# Reading a Minibinder Interface on Serine Acetyltransferase

## The target and its site

The target was serine acetyltransferase from Bacillales, an enzyme that acetylates serine on the route to cysteine; the sequence shown may be one domain of it. The binder was a helical minibinder of 83 residues. Structures and outcomes alike were computed: each variant was judged by how its interface looked in a predicted structure, and nothing was measured.

Target sequence: MKDIIKIFIPFIGRCEKIRFLVGVQSTAAEKKLYILMKIINALIYKKFNCDISPYASIGKNITFPHPIGIVIGEGVHIGNNVTIYQNVTIGRVKEEIPVYPFIEDNVTVYSNSIIIGGCVVKRGCTIGAHSLVASDTREDSAWVGIPARCVKDYKRKNIEYE

Starting binder sequence: DFLEKLEARFEEALKKMEDADVNDEDDLRRAKDDGYRSLIALGREVANNPDLTSEVRARALEKLKKFFKRMREIIREKRAKLR

Modelled complex:
Amino acid sequence: MKDIIKIFIPFIGRCEKIRFLVGVQSTAAEKKLYILMKIINALIYKKFNCDISPYASIGKNITFPHPIGIVIGEGVHIGNNVTIYQNVTIGRVKEEIPVYPFIEDNVTVYSNSIIIGGCVVKRGCTIGAHSLVASDTREDSAWVGIPARCVKDYKRKNIEYE
Amino acid sequence: DFLEKLEARFEEALKKMEDADVNDEDDLRRAKDDGYRSLIALGREVANNPDLTSEVRARALEKLKKFFKRMREIIREKRAKLR
């Protein structure tokens, strides 16, 4: 399987290539294959201009529609079926404050948004373009702005959420 | 001592993950998610606690870095057992 995938890498689109490489670097880190990990990390950086830590916890089926300018820090946790657009930064506020975002399942983060600190982006959320998220969201809702605020609830508007 | 109590809370979070009954990838994922949430929540309490000196806060956050590393190792060990 691994050798077969390598043969088809030139024919796979950019989004699928980066998803595959991100998976390989994470597996290499987990198996302590540090030389392979570093090679793949450098390849992601060189070919896509993305800085995605091999130590970030990234779930299944991550999608990068425009894989450029993405930064994901080492302590970040990302669930399944998350979509991350270009120029998105997910990480800590400062190096000495190792508290990182938790991105739940089925979240979409639109371009040029920043998600920082120990916040939880709840499942089913949409983070609109050019947004700063630094606090917890509510599930199944849209968040926009600097700082981000809820602008739409996908479920029901007349139900109070806590 | 605040640092001792905090370390005990970090250890408790890791122990819950270590003790989790993991029989498949879904169990492992739930244990992983719970562990990350716990450490992030504790880190947030430390980062935002106004009663801490900057020195105590920095020491607590440095310990947090080590706990994230330990959490990754626990996850690796549990995944290996699934095989």
């Amino acid at each position: 399987m691994k050798d077969i995938i390598k043969i088809f890498i030139p024919f796979i689109g950019r989004c699928e290539k980066i998803r595959f490489l991100v998976g390989v670097q994470s597996t290499a880190a987990e198996k302590k294959l540090y030389i392979l990990m570093k090679i793949i990390n450098a390849l992601i950086y060189k070919k896509f201009n993305c800085d995605i830590s091999p130590y970030a916890s990234i779930g299944k089926n991550i999608t990068f529609p425009h894989p450029i300018g993405i930064v994901i820090g080492e302590g970040v946790h990302i669930g399944n079926n998350v979509t991350i657009y270009q120029n998105v930064t997910i990480g800590r506020v400062k190096e000495e404050i190792p508290v990182y975002p938790f991105i739940e399942d089925n979240v979409t983060v639109y371009s040029n948004s920043i998600i920082i600190g120990g916040c939880v982006v709840k499942r089913g959320c949409t983070i609109g373009a050019h947004s700063l998220v630094a606090s917890d969201t509510r599930e199944d809702s849209a968040w926009v702005g600097i700082p981000a605020r809820c602008v739409k609830d996908y479920k029901r508007k007349n139900i109070e959420y806590e | 001592d605040f640092l001792e109590k905090l370390e005990a809370r970090f250890e408790e979070a890791l122990k819950k993950m270590e003790d989790a009954d993991v029989n498949d990838e879904d169990d492992l994922r739930r244990a992983k998610d719970d562990g990350y949430r716990s450490l992030i929540a504790l880190g947030r309490e430390v980062a935002n606690n106004p009663d801490l000196t900057s020195e105590v806060r920095a020491r607590a956050l440095e310990k947090l870095k080590k706990f994230f590393k330990r959490m990754r190792e626990i996850i690796r060990e549990k995944r290996a057992k699934l095989r």

The site combined several kinds of surface. Target loops offered Tyr55, Ser57, His77, Pro98 and Phe102, with the backbone of Gly118 nearby. Acidic residues lay around them: Glu30 on a helix, and Glu104, Asp105 and Asp136. The binder met this surface with two helices, helix 2 and helix 3. Each variant below was compared with the running best, which at first was the starting design.

## The polar face of helix 2

The first variant had leucine in place of Arg44 on helix 2 and threonine in place of Lys65 on helix 3. The predicted outcome of this pair for engagement of the target was a large loss. Binder Arg44 had hydrogen-bonded to the backbone of target Gly118 and formed a salt bridge with Asp136, while Lys65 had packed on Pro98. The variant's modelled pose was too uncertain to show what replaced those contacts. Leucine cannot pair with an acid, which may explain part of the loss. The starting design stayed the running best.

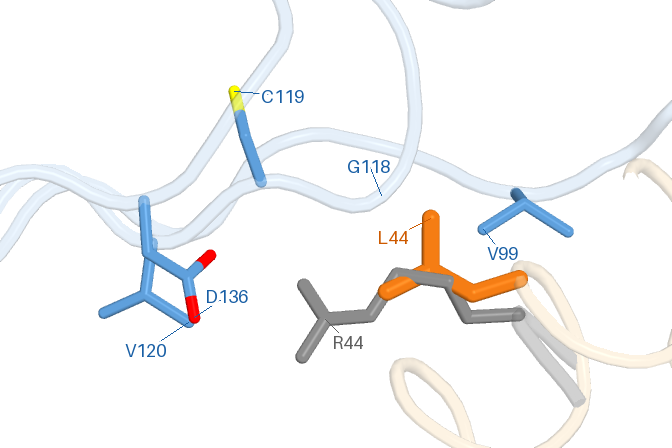
Close-up of leucine in place of Arg44, laid onto the earlier design's pose, with target residues including Gly118 and Asp136; the old side chain is gray, the new one orange and the target blue. The close-ups each come from a single predicted structure, whose polar contacts are dashed; the text goes by what most predictions agree on, which may be fewer bonds.

The next variant had proline in place of Asp33 and lysine in place of Arg44, both on helix 2. Compared with the running best, it was predicted to reduce affinity for the target by a wide margin. Asp33 had hydrogen-bonded to target His77 and packed on Phe102. Again the new pose was unreliable. Lysine keeps the positive charge but not arginine's larger polar group, and proline tends to disturb helices; either could have contributed. Neither change was kept.

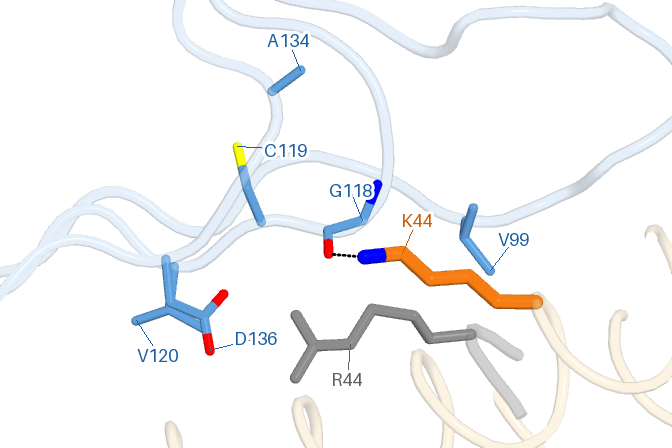
Close-up of lysine in place of Arg44, with target residues including Gly118 and Asp136.

Then came phenylalanine in place of Tyr36 on helix 2, with methionine in place of Phe68 on helix 3. If these changes were made, binding to the target would probably be compromised, to a plain degree. Tyr36 had packed on target Ser57, His77 and Phe102, while Phe68 had only brushed Pro98. No dependable new contacts could be read. Phenylalanine lacks tyrosine's hydroxyl, a possible reason, but the pair was not separated. The running best was unchanged.

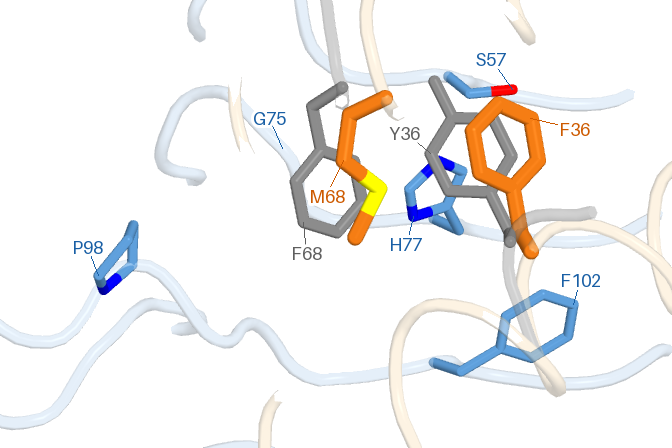
Close-up of phenylalanine in place of Tyr36 and methionine in place of Phe68, with target residues including Ser57, His77 and Phe102.

A triple variant followed: alanine in place of Arg37, lysine in place of Arg44 and glycine in place of Arg76. Its complex with the target was predicted to be far less tight than the running best's. Arg37 had packed on Phe102 and paired with Glu104; Arg76, on helix 3, had packed on Glu30 but sat close to the target's own Lys32, a like charge. The pose was again unclear. Three long side chains were shortened or altered together, so the loss cannot be assigned to one. All three changes were dropped.

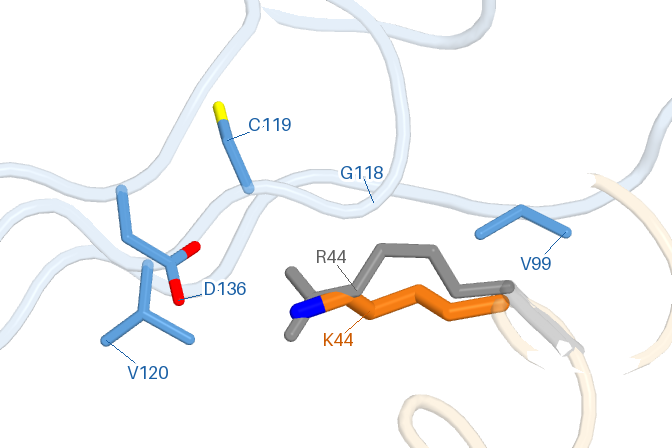
Close-up of lysine in place of Arg44, laid onto the earlier design's pose, with target residues including Gly118 and Asp136.

The next variant was built from the running best with a single change, serine in place of the binder's Lys32. Toward the target, it was predicted to be the weaker binder, by a plain margin. Lys32 had hydrogen-bonded to target Ser57 and packed on His77. Although the new pose could not be trusted in detail, serine is shorter and uncharged, so it probably could not replace that reach. Lys32 stayed.

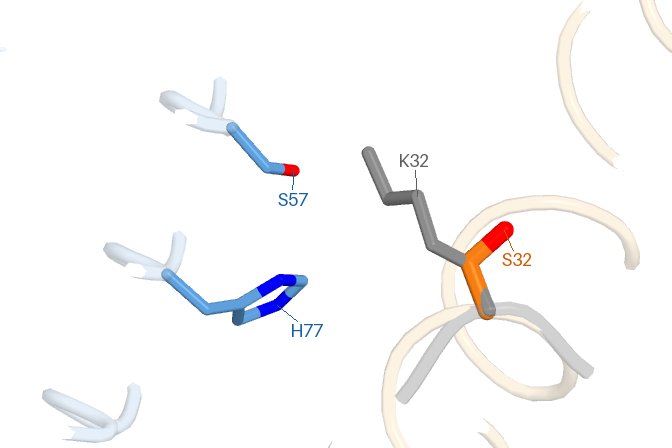
Close-up of serine in place of the binder's Lys32, with target residues Ser57 and His77.

## Helix 3 beside Glu30

Attention moved to helix 3, with glutamine in place of Glu73 and serine in place of Arg76. The predicted outcome for engagement of the target was a large improvement. Glu73 had formed a salt bridge with target Lys32, and Gln73 made no steady contact. Ser76, however, hydrogen-bonded to the backbone of Glu30, where Arg76 had packed on Glu30 near the like-charged Lys32. Relief of that repulsion may have helped, though the two changes came together. Both were carried forward in the new running best.

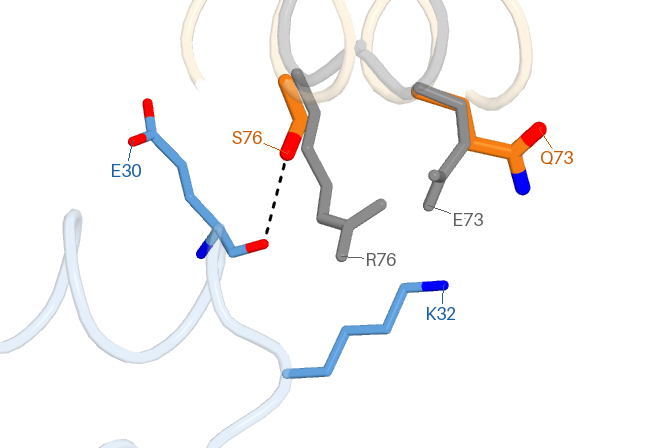
Close-up of serine in place of Arg76 and glutamine in place of Glu73, with target residues Glu30 and Lys32.

The following variant had methionine in place of Arg37, lysine in place of Arg79 and tyrosine in place of Arg83. Compared with the running best, it was predicted to leave affinity for the target about the same. Met37 gave up the salt bridge with Glu104 but packed on Phe102 and Val120. Lys79 packed on Glu30 without the salt bridge Arg79 had made, and Tyr83 only grazed target Lys31. New nonpolar packing may have offset the lost charge pairs. The running best was kept.

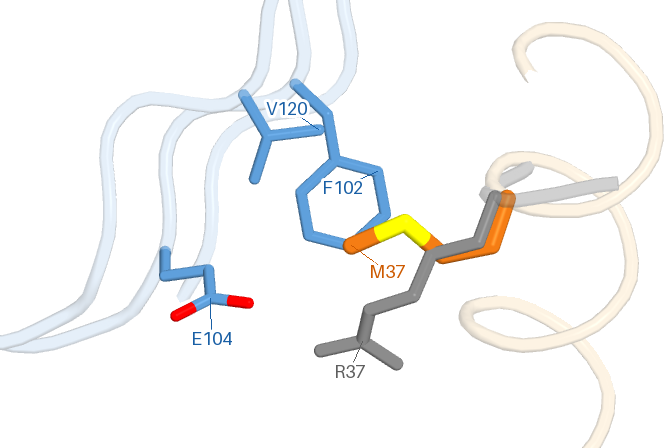
Close-up of methionine in place of Arg37, with target residues Phe102, Glu104 and Val120.

Next came histidine in place of Arg44, aspartate in place of Phe68 and lysine in place of Arg79. If these were made, binding to the target would probably be badly compromised. His44 kept the hydrogen bond to the backbone of Gly118 but lost the salt bridge with Asp136. Asp68 gave up Phe68's packing on Gly75, while Lys79 still paired with Glu30. Loss of the Asp136 pairing and of an aromatic surface are both plausible causes, not separable here. None of the changes was kept.

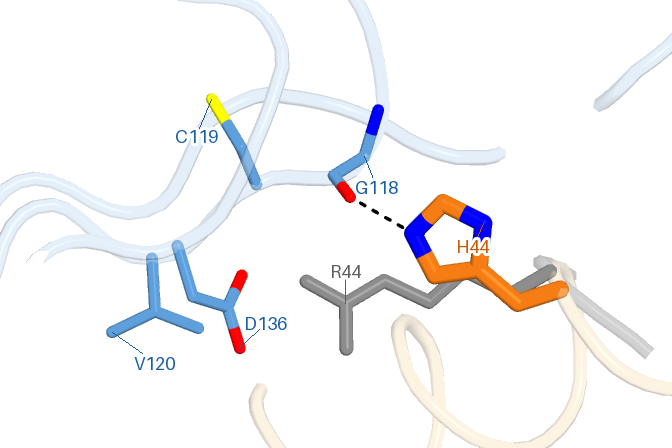
Close-up of histidine in place of Arg44, with target residues including Gly118 and Asp136.

## The centre of helix 2

A single change came next, valine in place of Ile40. The complex between the target and this variant was predicted to be tighter than the running best's, by a plain margin. Val40 packed on the same target residues as Ile40, Phe102 and Gly118, and two contacts elsewhere disappeared. The contacts therefore do not explain the gain. Val40 was carried forward.

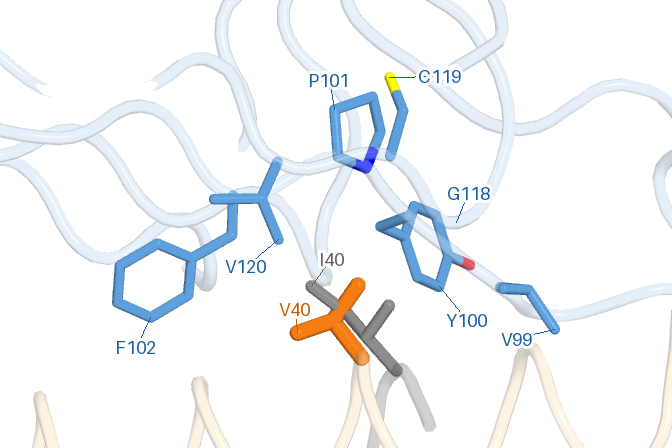
Close-up of valine in place of Ile40, with target residues including Phe102 and Gly118.

Phenylalanine in place of Tyr36 was then tried alone, built from the running best. Toward the target, it was predicted to be much the weaker binder. Phe36 still packed on Ser57, His77 and Phe102, but the hydrogen bond to the backbone of Tyr55 was gone, along with packing on Gly75. As the ring remained and the hydroxyl did not, the missing polar contact is the likely reason. Tyr36 stayed.

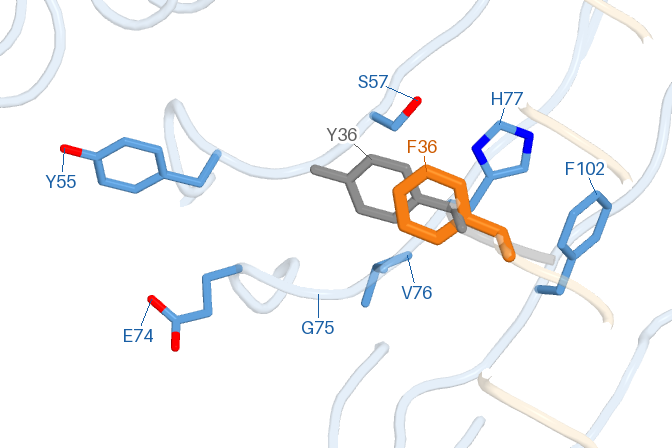
Close-up of phenylalanine in place of Tyr36, with target residues including Tyr55, Ser57 and His77.

The next variant combined histidine in place of Val40 with tyrosine in place of Leu61 on helix 3. Its predicted outcome for engagement of the target was a plain improvement. His40 still packed on Phe102 and now hydrogen-bonded to the backbone of Tyr100 and Gly118. Tyr61 packed on Ile97 and Pro98, where Leu61 had reached only Ile97. The added polar contacts and larger aromatic surface may both have helped. The two changes entered the running best together.

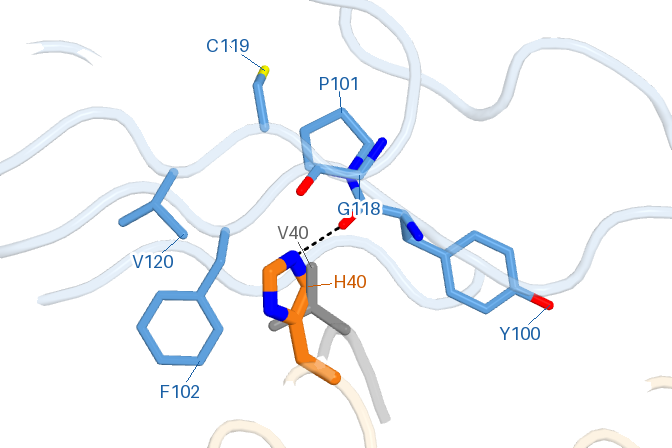
Close-up of histidine in place of Val40, with target residues including Tyr100, Phe102 and Gly118.

## The helix edges

Phenylalanine in place of Leu28, on helix 2, was the next change. Compared with the running best, it was predicted to reduce affinity for the target, to a plain degree. Leu28 had only skimmed Glu30, and Phe28 held no steady contact at all. Tyr36 lost packing on Gly75 and Arg79 on Thr27, but the contacts offer no clear cause. Leu28 stayed.

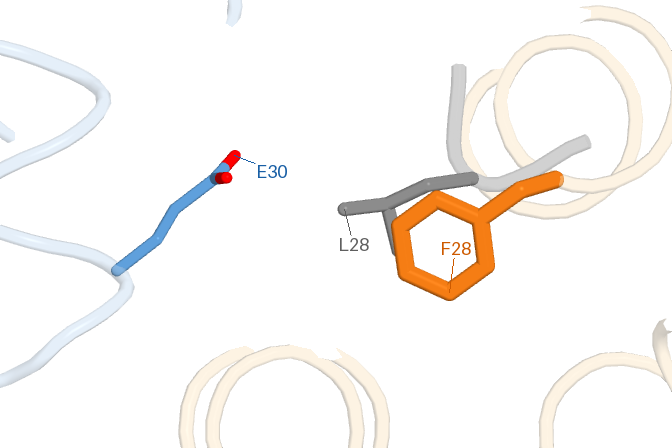
Close-up of phenylalanine in place of Leu28, with target residue Glu30.

Isoleucine in place of Arg37 and leucine in place of Gly43 followed. If both were made, binding to the target would probably be severely compromised. Ile37 kept packing on Phe102 but lost the salt bridge with Glu104. Leu43 gained packing on Pro98, Val99 and Tyr100, where Gly43 had barely reached Val99. The loss came despite this extra contact, so the contacts alone do not account for it. Both changes were discarded.

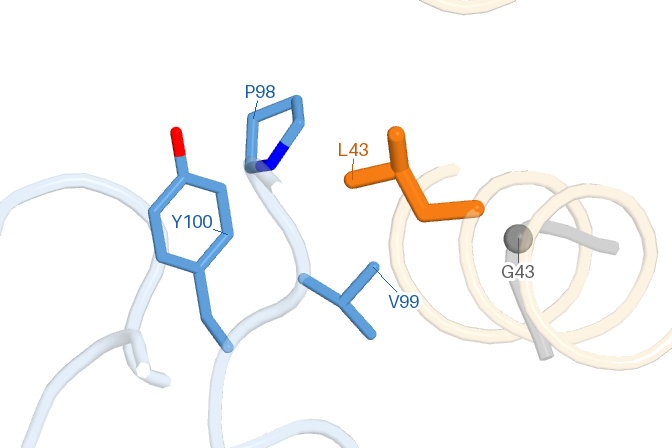
Close-up of leucine in place of Gly43, with target residues Pro98, Val99 and Tyr100.

Another triple variant had tyrosine in place of the binder's Lys32, leucine in place of Arg37 and arginine in place of Ile75. Its complex with the target was predicted to be far less tight than the running best's. Tyr32 packed on His77 but lost Lys32's salt bridge with Glu30; Leu37 lost the pairing with Glu104; Arg75 left Ile75's place on Glu30 and came only loosely near Ser57. Fewer charge pairs may be part of the reason. The running best did not change.

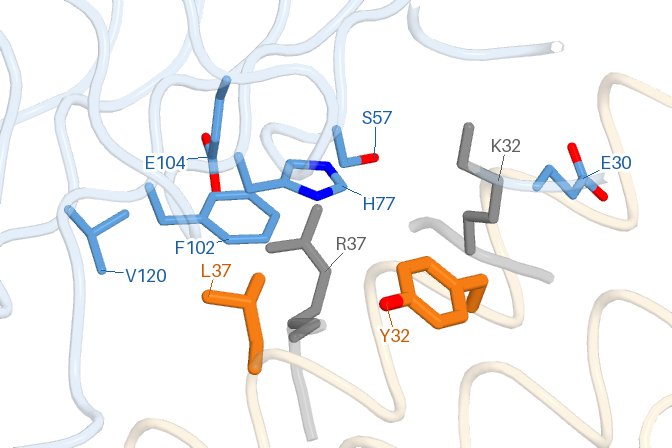
Close-up of leucine in place of Arg37 and tyrosine in place of the binder's Lys32, with target residues including Glu30, His77 and Glu104.

## Fine adjustments on both helices

The next variant was built from the running best with lysine in place of Arg29 and phenylalanine in place of Tyr61. Toward the target, it was predicted to be neither stronger nor weaker, to within a small margin. Arg29 had packed on Gly59 and Lys60 despite a like charge; Lys29 instead packed on Asn80 and paired with Asp105. Phe61 kept the packing on Ile97 and Pro98 and added Val99. An aromatic ring at 61 probably suffices for this nonpolar patch. Neither change was adopted.

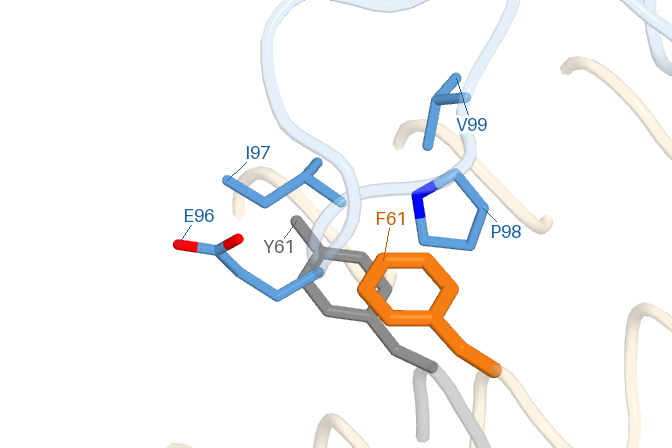
Close-up of phenylalanine in place of Tyr61, with target residues including Ile97, Pro98 and Val99.

Threonine in place of Asp33, valine in place of Leu64 and asparagine in place of Arg83 were tried together. The predicted outcome for engagement of the target was a plain improvement. Thr33 lost the hydrogen bond to His77 but still packed on it; Val64 kept Leu64's packing on Pro98; position 83 had no steady contact before or after. Tyr36 regained its hydrogen bond to the backbone of Tyr55, which may have contributed, but no single change can be credited. All three joined the running best.

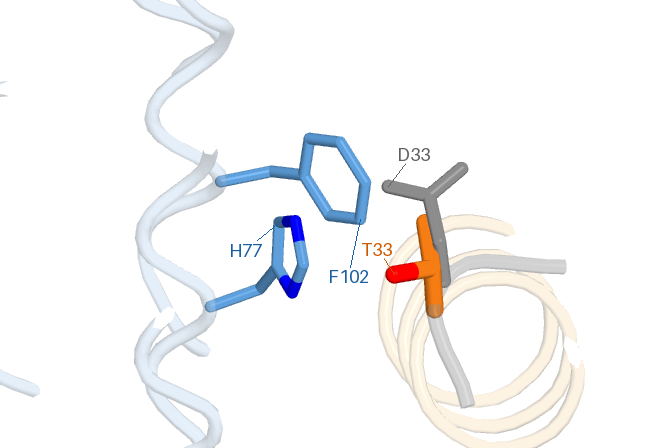
Close-up of threonine in place of Asp33, with target residues His77 and Phe102.

Glutamate in place of Ile75 and tyrosine in place of Ser76 came next, both on helix 3. Compared with the running best, this variant was predicted to reduce affinity for the target greatly. Glu75 sat near the like-charged Glu30, where Ile75 had packed. Tyr76 packed on Glu30 and Lys31 but lost Ser76's hydrogen bond to the backbone of Glu30. Repulsion between the two acids is a likely contributor. Both changes were rejected.

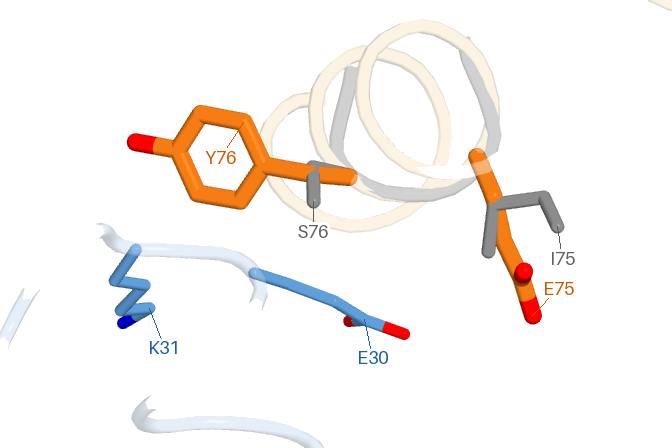
Close-up of tyrosine in place of Ser76 and glutamate in place of Ile75, the old binder laid onto the new pose, with target residues Glu30 and Lys31.

## The best design overall

The best design was the variant with Thr33, Val64 and Asn83, which also carried His40, Tyr61, Gln73 and Ser76. It was predicted to bind far better than the starting design.

Final binder sequence: DFLEKLEARFEEALKKMEDADVNDEDDLRRAKTDGYRSLHALGREVANNPDLTSEVRARAYEKVKKFFKRMRQIISEKRAKLN

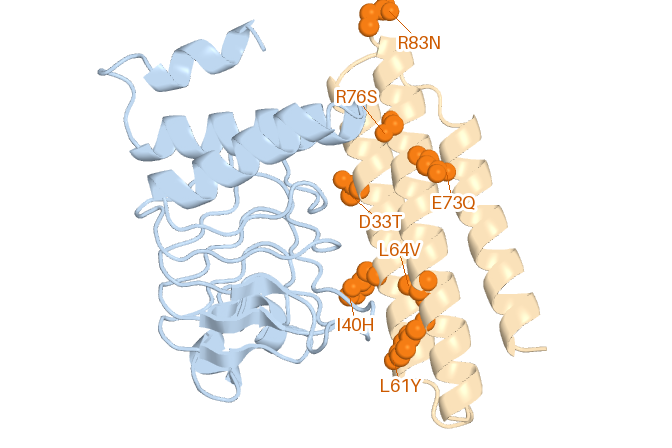
The whole final complex, with the target pale blue, the binder pale orange and the side chains that differ from the start as orange spheres.

## What this target wants from a binder

The predictions favor tyrosine at position 36, with both its ring and its hydroxyl: removing the hydroxyl alone was costly. They favor a long, positively charged side chain at 32, since serine alone was worse, and tyrosine fared badly in company. Arginine at 44 suits Gly118 and Asp136; leucine, lysine and histidine all accompanied large losses, though never alone.

At position 40, valine was better than isoleucine, and histidine, arriving with Tyr61, was better still. An aromatic residue at 61 suits Ile97 and Pro98. Beside Glu30, a small polar serine at 76 and a nonpolar isoleucine at 75 are favored, though their alternatives were tested only in combination. Position 37 is less settled: methionine was tolerated, while alanine, isoleucine and leucine appeared in poor combinations, and the best design itself lacked the Glu104 salt bridge.

What to avoid is an acid facing Glu30, the loss of polar partners for backbone groups, and the assumption that more packing means better binding. Leu43 added contacts in a variant that fared much worse, and Phe28 was worse for reasons the contacts did not show.